Substitutions in a nanobody against a tetratricopeptide repeat protein

The target was a tetratricopeptide repeat protein from Zoogloea sp.

Target sequence: LSLSLDNLGQVAWARGALDEAETAYRESLDLRRQLAASGPDLPGAQDDLGYSLILLGLVEALRGELGLLREAETVLGALVRRFPDNPGYRAHWEQSKAALSAANDGPPAAGTSPA

Starting nanobody, numbered sequentially along its chain: QVQLVESGGGLVQAGGSLRLSCAASGRTFILFAMGWFRQAQGKEREFVATIDLVSGTPYYTNSVKGRFTISRDDATNTVYLQMNSLKPEDTAIYYCAAGHAGRYGGYFRAENYNYWGQGTQVTVSS

The predicted pose of the binder on its target:
């Protein structure tokens, strides 16, 4: 279910439907938080959680909110420290760091006027 | 809201070379990969080459290794595909593709790419 929600969110984002993307990504994240809480020692669940945090975090970063991307970096960083030879965990961690760097460079705010 | 603009296609004799370009514009807020797929008439779109925009690592389908080189220019958000030693079987519409985030190991899968160019025709005469 959460993989299908991730795909729906990506399609919605590509069409510019950010509210639809946010809805799908938030539902996916809620499911992955529940799965991670029920199996806290399962590295696959932590990886899935981190990836969901990246997806919704990218939407929220366009609105100036970096909390989810920082959470993703924390979760995936801990996972990489536990499993330093896993290239998938490292790739997702590097995506979270790149997303934070790009957001701190100040991507243009969509459709906003100065207050 | 990423726009991809391809250029560099055309007609070339077998053994010749072409260089394709793909410039990304708009909200280029993190892209995990940019690359190329191709579609010959009557066939499914197939992976050609991609570059991981986080690590800089290139990936190629086997039939183009040693002949094609993918590279990037971060200053202009542009990816290039240098195609050497072209063969008639390389004839296809070449599509630039880019994606926001992706699972590791998914570079060859078209469903991991959110944005697509309109395509540029490459024709290799025998």
């Amino acid at each position: 279910l959460s993989l299908s929600l991730d795909n729906l969110g990506q399609v919605a984002w590509a069409r510019g439907a950010l509210d639809e993307a946010e809805t799908a990504y938030r539902e996916s994240l809620d499911l992955r938080r529940q799965l991670a809480a029920s199996g806290p020692d399962l590295p696959g669940a932590q990886d899935d959680l981190g990836y969901s945090l990246i997806l919704l975090g990218l939407v929220e970063a366009l609105r100036g909110e970096l909390g989810l991307l920082r959470e993703a970096e924390t979760v995936l960083g801990a996972l990489v420290r536990r499993f330093p030879d896993n290239p998938g965990y490292r790739a997702h961690w590097e995506q979270s760091k790149a997303a934070l760097s790009a957001a701190n460079d100040g991507p243009p705010a969509a459709g906003t006027s100065p207050a | 809201q990423v726009q991809l603009v391809e250029s560099g296609g055309g007609l070339v004799q077998a053994g010749g070379s072409l260089r394709l370009s793909c410039a990304a514009s708009g909200r280029t807020f993190i892209l995990f990969a940019m690359g190329w797929f191709r579609q010959a008439q009557g066939k499914e779109r197939e992976f050609v080459a991609t570059i991981d925009l986080v690590s800089g690592t290139p990936y190629y389908t086997n039939s183009v290794k040693g002949r094609f080189t993918i590279s990037r220019d971060d200053a202009t958000n542009t990816v290039y595909l240098q195609m050497n030693s072209l063969k008639p079987e390389d004839t296809a519409i070449y599509y630039c593709a880019a994606g926001h985030a992706g699972r590791y190991g998914g570079y060859f899968r078209a469903e991991n790419y959110n944005y697509w160019g309109q395509g540029t025709q490459v024709t290799v005469s025998s």

All structures and effects on binding came from computational prediction, and none was measured.

The first mutant combined A101S, A110E and E111V in CDR3, and was predicted to bind more tightly than the starting nanobody. The binder's E111 had made no steady contact, whereas valine rested against target N7. Serine 101, like the alanine before it, only grazed the target around Y51, L55 and Q95, and binder position 110 had no lasting contact in either form. The valine's packing may have helped, though its share was not isolated. This mutant became the current lead.

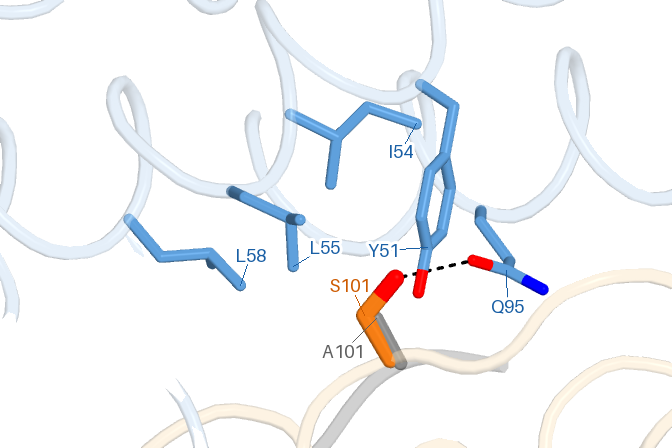
A101S is shown with target Y51, I54, L55, L58 and Q95, the old side chain in gray, the new in orange and the target's residues in blue. The close-ups each come from a single predicted structure, whose polar contacts are dashed; the text goes by what most predictions agree on, which may be fewer bonds.

When the binder acquired H100W and G102M, the modelled complex was far less stable. H100 had leaned on target W13 and L58, and the backbone of G102 had hydrogen-bonded to target Q95. The mutant could not be placed reliably, perhaps because one or both larger side chains crowded the loop. Neither was kept.

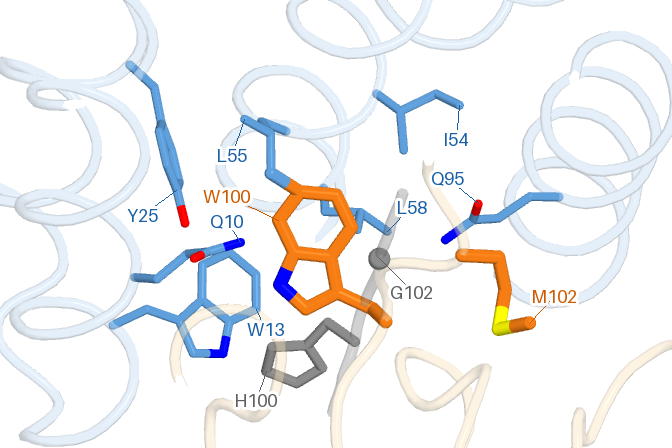
H100W and G102M are shown with target W13, L55, L58 and Q95.

The predicted effect of F29I in CDR1, judged against the current lead, was a large reduction in binding. Phenylalanine had covered target L58, A61 and L62. Isoleucine is also hydrophobic, and with no dependable model of the mutant, the contacts did not explain the loss. The lead was unchanged.

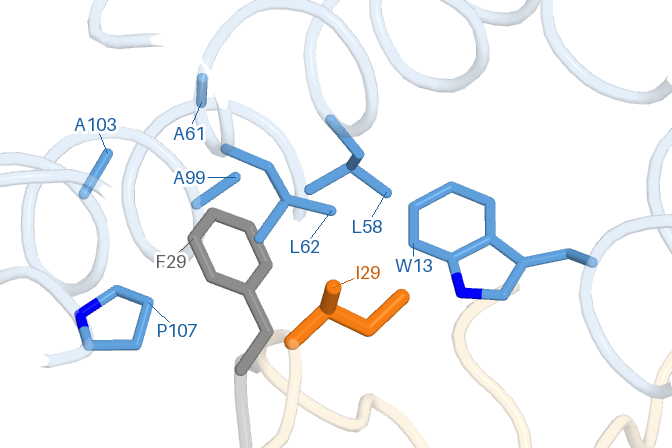
F29I is overlaid on the earlier pose, near target L58, A61 and L62.

A mutant carrying F29M, Y104W and N112L was predicted to be a looser binder than the current lead. Besides altering the hydrophobic contact at binder position 29, it replaced a tyrosine that lay on target P87, G88 and A91, and an asparagine that skimmed target Q10. Its binding geometry was uncertain, no single substitution could be blamed, and all three were dropped.

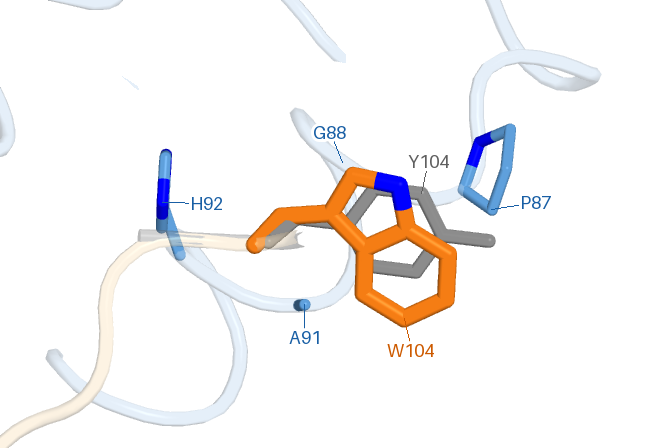
Y104W is shown with target P87, G88, A91 and H92.

With G102D in the binder, the complex was expected to be much less stable, so glycine stayed. Its backbone had hydrogen-bonded to target Q95, and no trustworthy arrangement emerged for aspartate. Glycine allows close approaches and unusual backbone angles, either of which a charged side chain might have prevented.

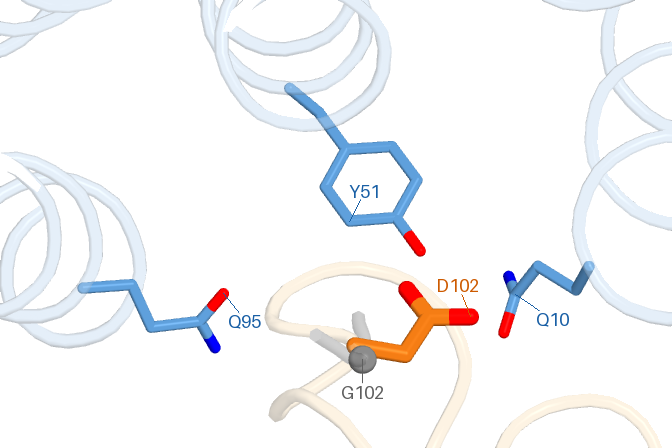
G102D is overlaid on the earlier pose, near target Q10, Y51 and Q95.

The computed effect of V111T with Y115L was a steep fall in binding, and the pair was discarded. V111 had packed against target N7, and Y115 had hydrogen-bonded to target W13. Threonine is more polar than valine, and leucine has no side-chain group for hydrogen bonding. Either could have mattered, but the new contacts were unresolved.

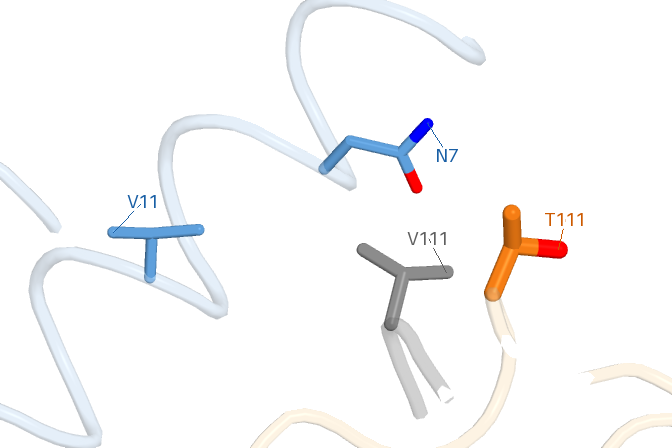
V111T is shown with target N7 and V11.

G102N was evaluated next, and gave a looser predicted binder than the current lead. The model was too uncertain to show whether the backbone bond to target Q95 survived. Since asparagine is neutral, charge alone seemed unlikely to explain the earlier aspartate result, and the mere presence of a side chain may have been costly. Glycine was retained.

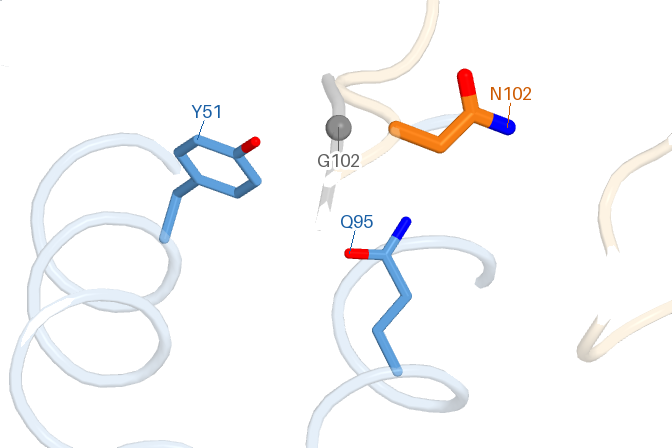
G102N is shown with target Y51 and Q95.

Once the binder acquired R27K and S101N, the modelled complex was more stable. Lysine settled against target L62, which arginine had only brushed, while asparagine kept just a glancing contact with target Q95. Nearby, binder I30 gained packing on target L58 and L62, and binder H100 on target L55. A closer fit to these leucines probably contributed, although neither substitution could be credited alone. Both were carried into the new lead.

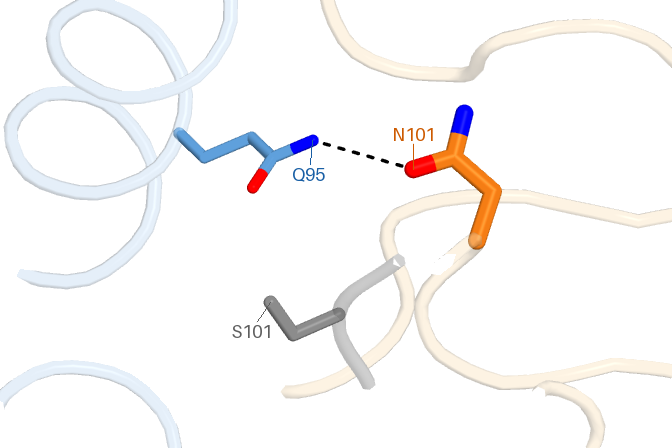
S101N is shown near target Q95, with the old binder overlaid on the new pose.

Against this lead, the predicted effect of F32Q was a large loss of binding. The ring had packed against target I54, L58, Q95 and A99, a mostly nonpolar patch that polar glutamine would presumably cover poorly. The mutant found no convincing position on the target and was set aside.

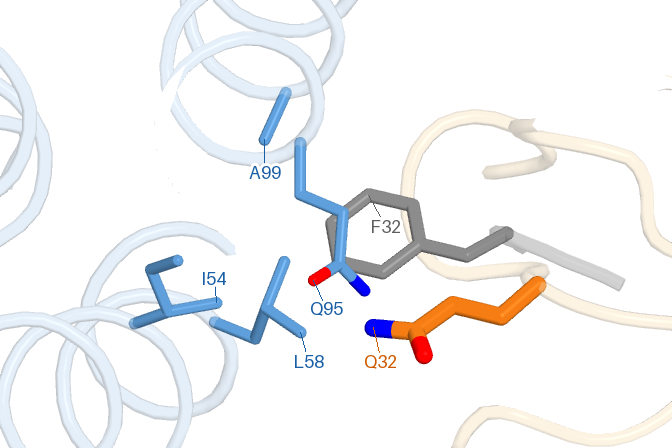
F32Q is shown with target I54, L58, Q95 and A99.

The mutant combining F32T, Y104F and N112Q was predicted to bind far more loosely and was not kept. It removed the same ring, took the hydroxyl from the tyrosine beside target P87 and G88, and lengthened a residue that hardly reached target Q10. Its contacts could not be assigned. The F32Q result made the lost ring a plausible cause, without clearing the other substitutions.

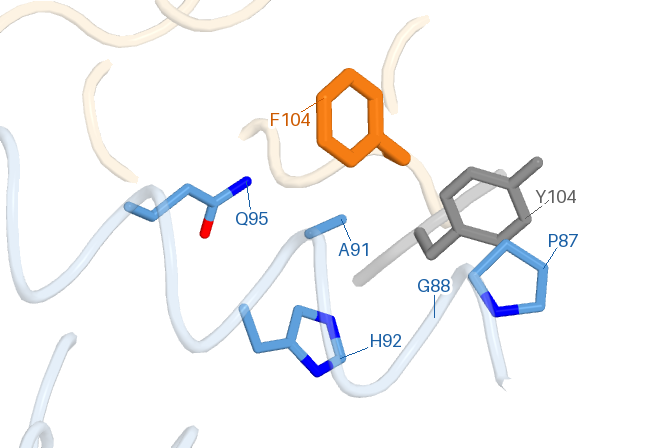
Y104F is overlaid on the earlier pose, near target P87, G88, A91 and H92.

When the current lead acquired F29I, the predicted complex became far more stable. Phenylalanine had been lying on target A61, L62, A102 and A103. The binder now shifted, and isoleucine met target L58, A61, L62 and A103. Binder I30 moved from target L58 and L62 to target A98, A99 and A102, and binder K27 lost its packing on L62. The neighboring isoleucines appeared to share the hydrophobic surface more effectively. The same substitution had been strongly unfavorable before R27K and S101N were present, so its value evidently depended on the surrounding sequence. This mutant became the current lead.

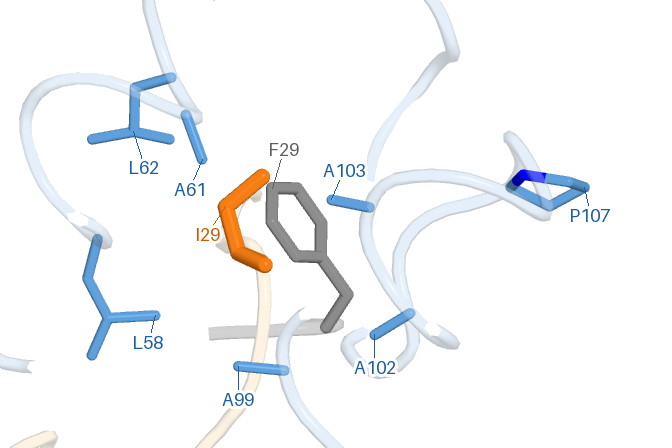
F29I is shown with target L58, A61, L62, A102 and A103.

The effect of R103K on predicted binding was a sharp reduction. Arginine had formed salt bridges with target D47 and D48 and packed on target Y51 and H92, despite the like charge of target R32 nearby. Lysine keeps the charge but lacks the broad, flat guanidinium group, which may have been needed to engage both aspartates. No reliable complex emerged, and arginine stayed.

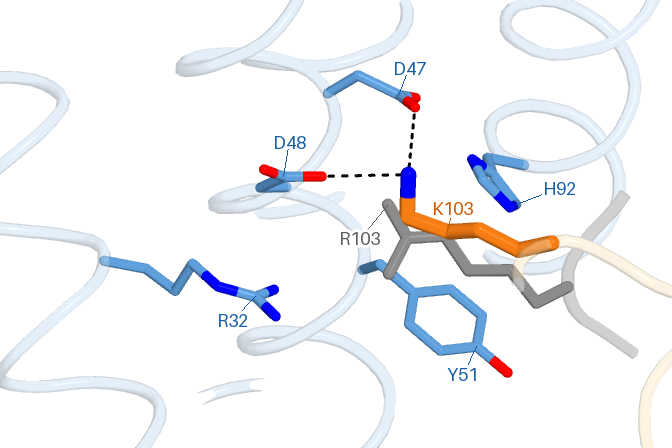
R103K is shown with target R32, D47, D48, Y51 and H92.

The next substitution was N114V, and the resulting binder was predicted to be much looser than the current lead. Asparagine had hydrogen-bonded to target Q10, which a valine side chain cannot do. That loss was a likely cause, though the mutant's placement was uncertain. It was not carried forward.

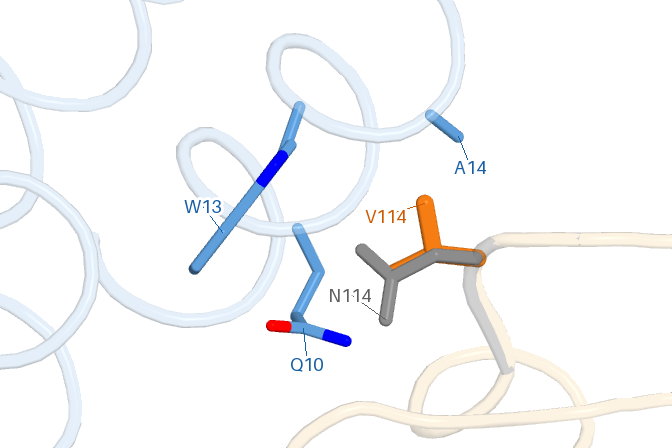
N114V is overlaid on the earlier pose, near target Q10, W13 and A14.

With N101S, R103K and Y113F together, the complex was expected to be far less stable, and the lead stood. In the lead, N101 rested on target L55 and Y113 only grazed target Q10, while the mutant gave no dependable contacts to compare. R103K had been damaging alone and could have accounted for the result, leaving the other two effects unknown.

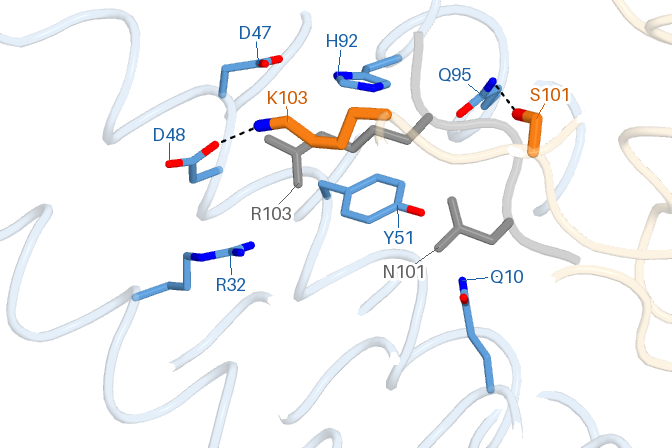
R103K and N101S are shown with target D47, D48, Y51, H92 and Q95.

The computed effect of G102D, now judged against the current lead, was again a large reduction in binding. The glycine backbone had by this stage formed hydrogen bonds to both target Y51 and Q95, suggesting little room for a side chain. The aspartate mutant had no well-defined position and was dropped.

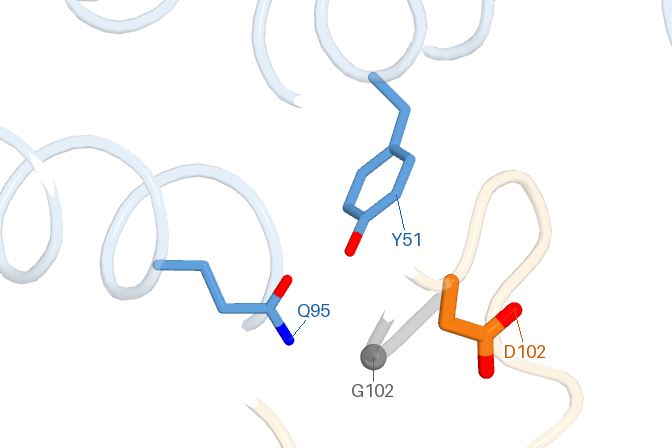
G102D is overlaid on the earlier pose, near target Y51 and Q95.

Y104S gave a binder predicted to be about as tight as the current lead. Serine gave up the ring's contacts with target P87 and G88, but kept both the packing and the backbone hydrogen bond with target H92. Elsewhere, binder I29 gained contact with target A102, and binder N112 lost its backbone bond to target Q10. The ring seemed dispensable here, but with no gain the lead kept tyrosine.

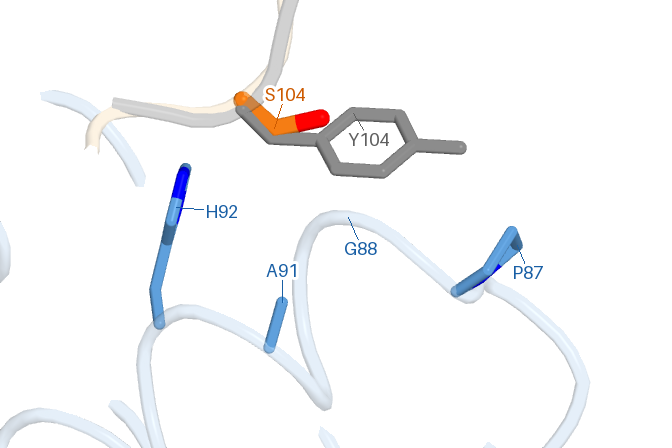
Y104S is shown with target P87, G88, A91 and H92.

When the binder acquired N114L, the modelled complex was much less stable, and the substitution was rejected. Leucine is close to asparagine in size but cannot replace its side-chain hydrogen bonding. Although the mutant could not be placed with confidence, its agreement with N114V suggested that the polar contact with target Q10 mattered.

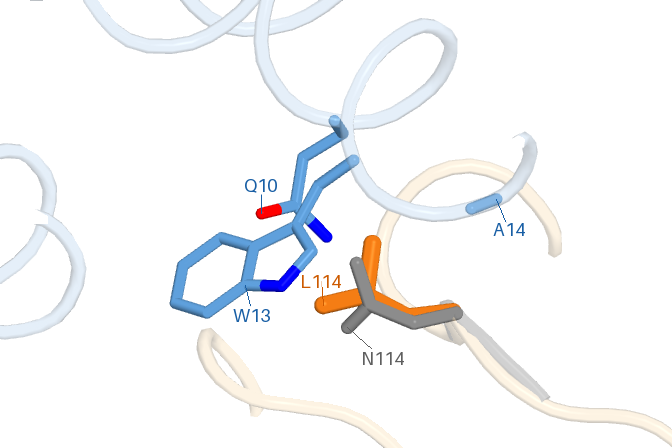
N114L is overlaid on the earlier pose, near target Q10, W13 and A14.

The best design overall carried R27K, F29I, A101N, A110E and E111V relative to the start. It was predicted to bind far better than the starting nanobody, through a confidently modelled interface.

Final sequence: QVQLVESGGGLVQAGGSLRLSCAASGKTIILFAMGWFRQAQGKEREFVATIDLVSGTPYYTNSVKGRFTISRDDATNTVYLQMNSLKPEDTAIYYCAAGHNGRYGGYFREVNYNYWGQGTQVTVSS

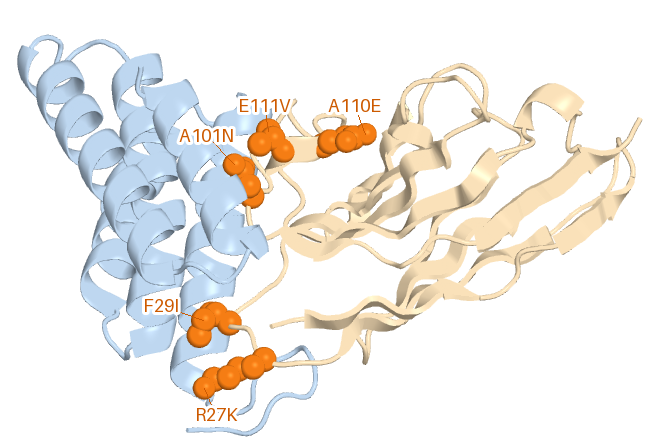
The final complex is shown with the target in pale blue, the binder in pale orange and the side chains that differ from the start as orange spheres.

The predictions favored a hydrophobic CDR1 against the target's helices, with binder I29 on target L58, A61, L62 and A103, binder I30 on target A98, A99 and A102, and binder F32 on target I54, L58 and Q95. Isoleucine at 29 was favored only once the binder also had K27 and N101. In CDR2, binder V54 added packing around target E94, but was never varied.

In CDR3, the predictions favored glycine at 102 for backbone bonds to target Y51 and Q95, arginine at 103 for target D47 and D48, and asparagine at 114 for target Q10. Binder H100, N101 and V111 packed on target W13, L55 and N7 respectively, though none was tested alone. Binder position 104 accepted tyrosine or serine, both of which kept the backbone bond to target H92. The changes to avoid, by these predictions, were adding a side chain at 102, exchanging arginine for lysine at 103, replacing the ring at 32 with a polar group, and putting an aliphatic residue at 114.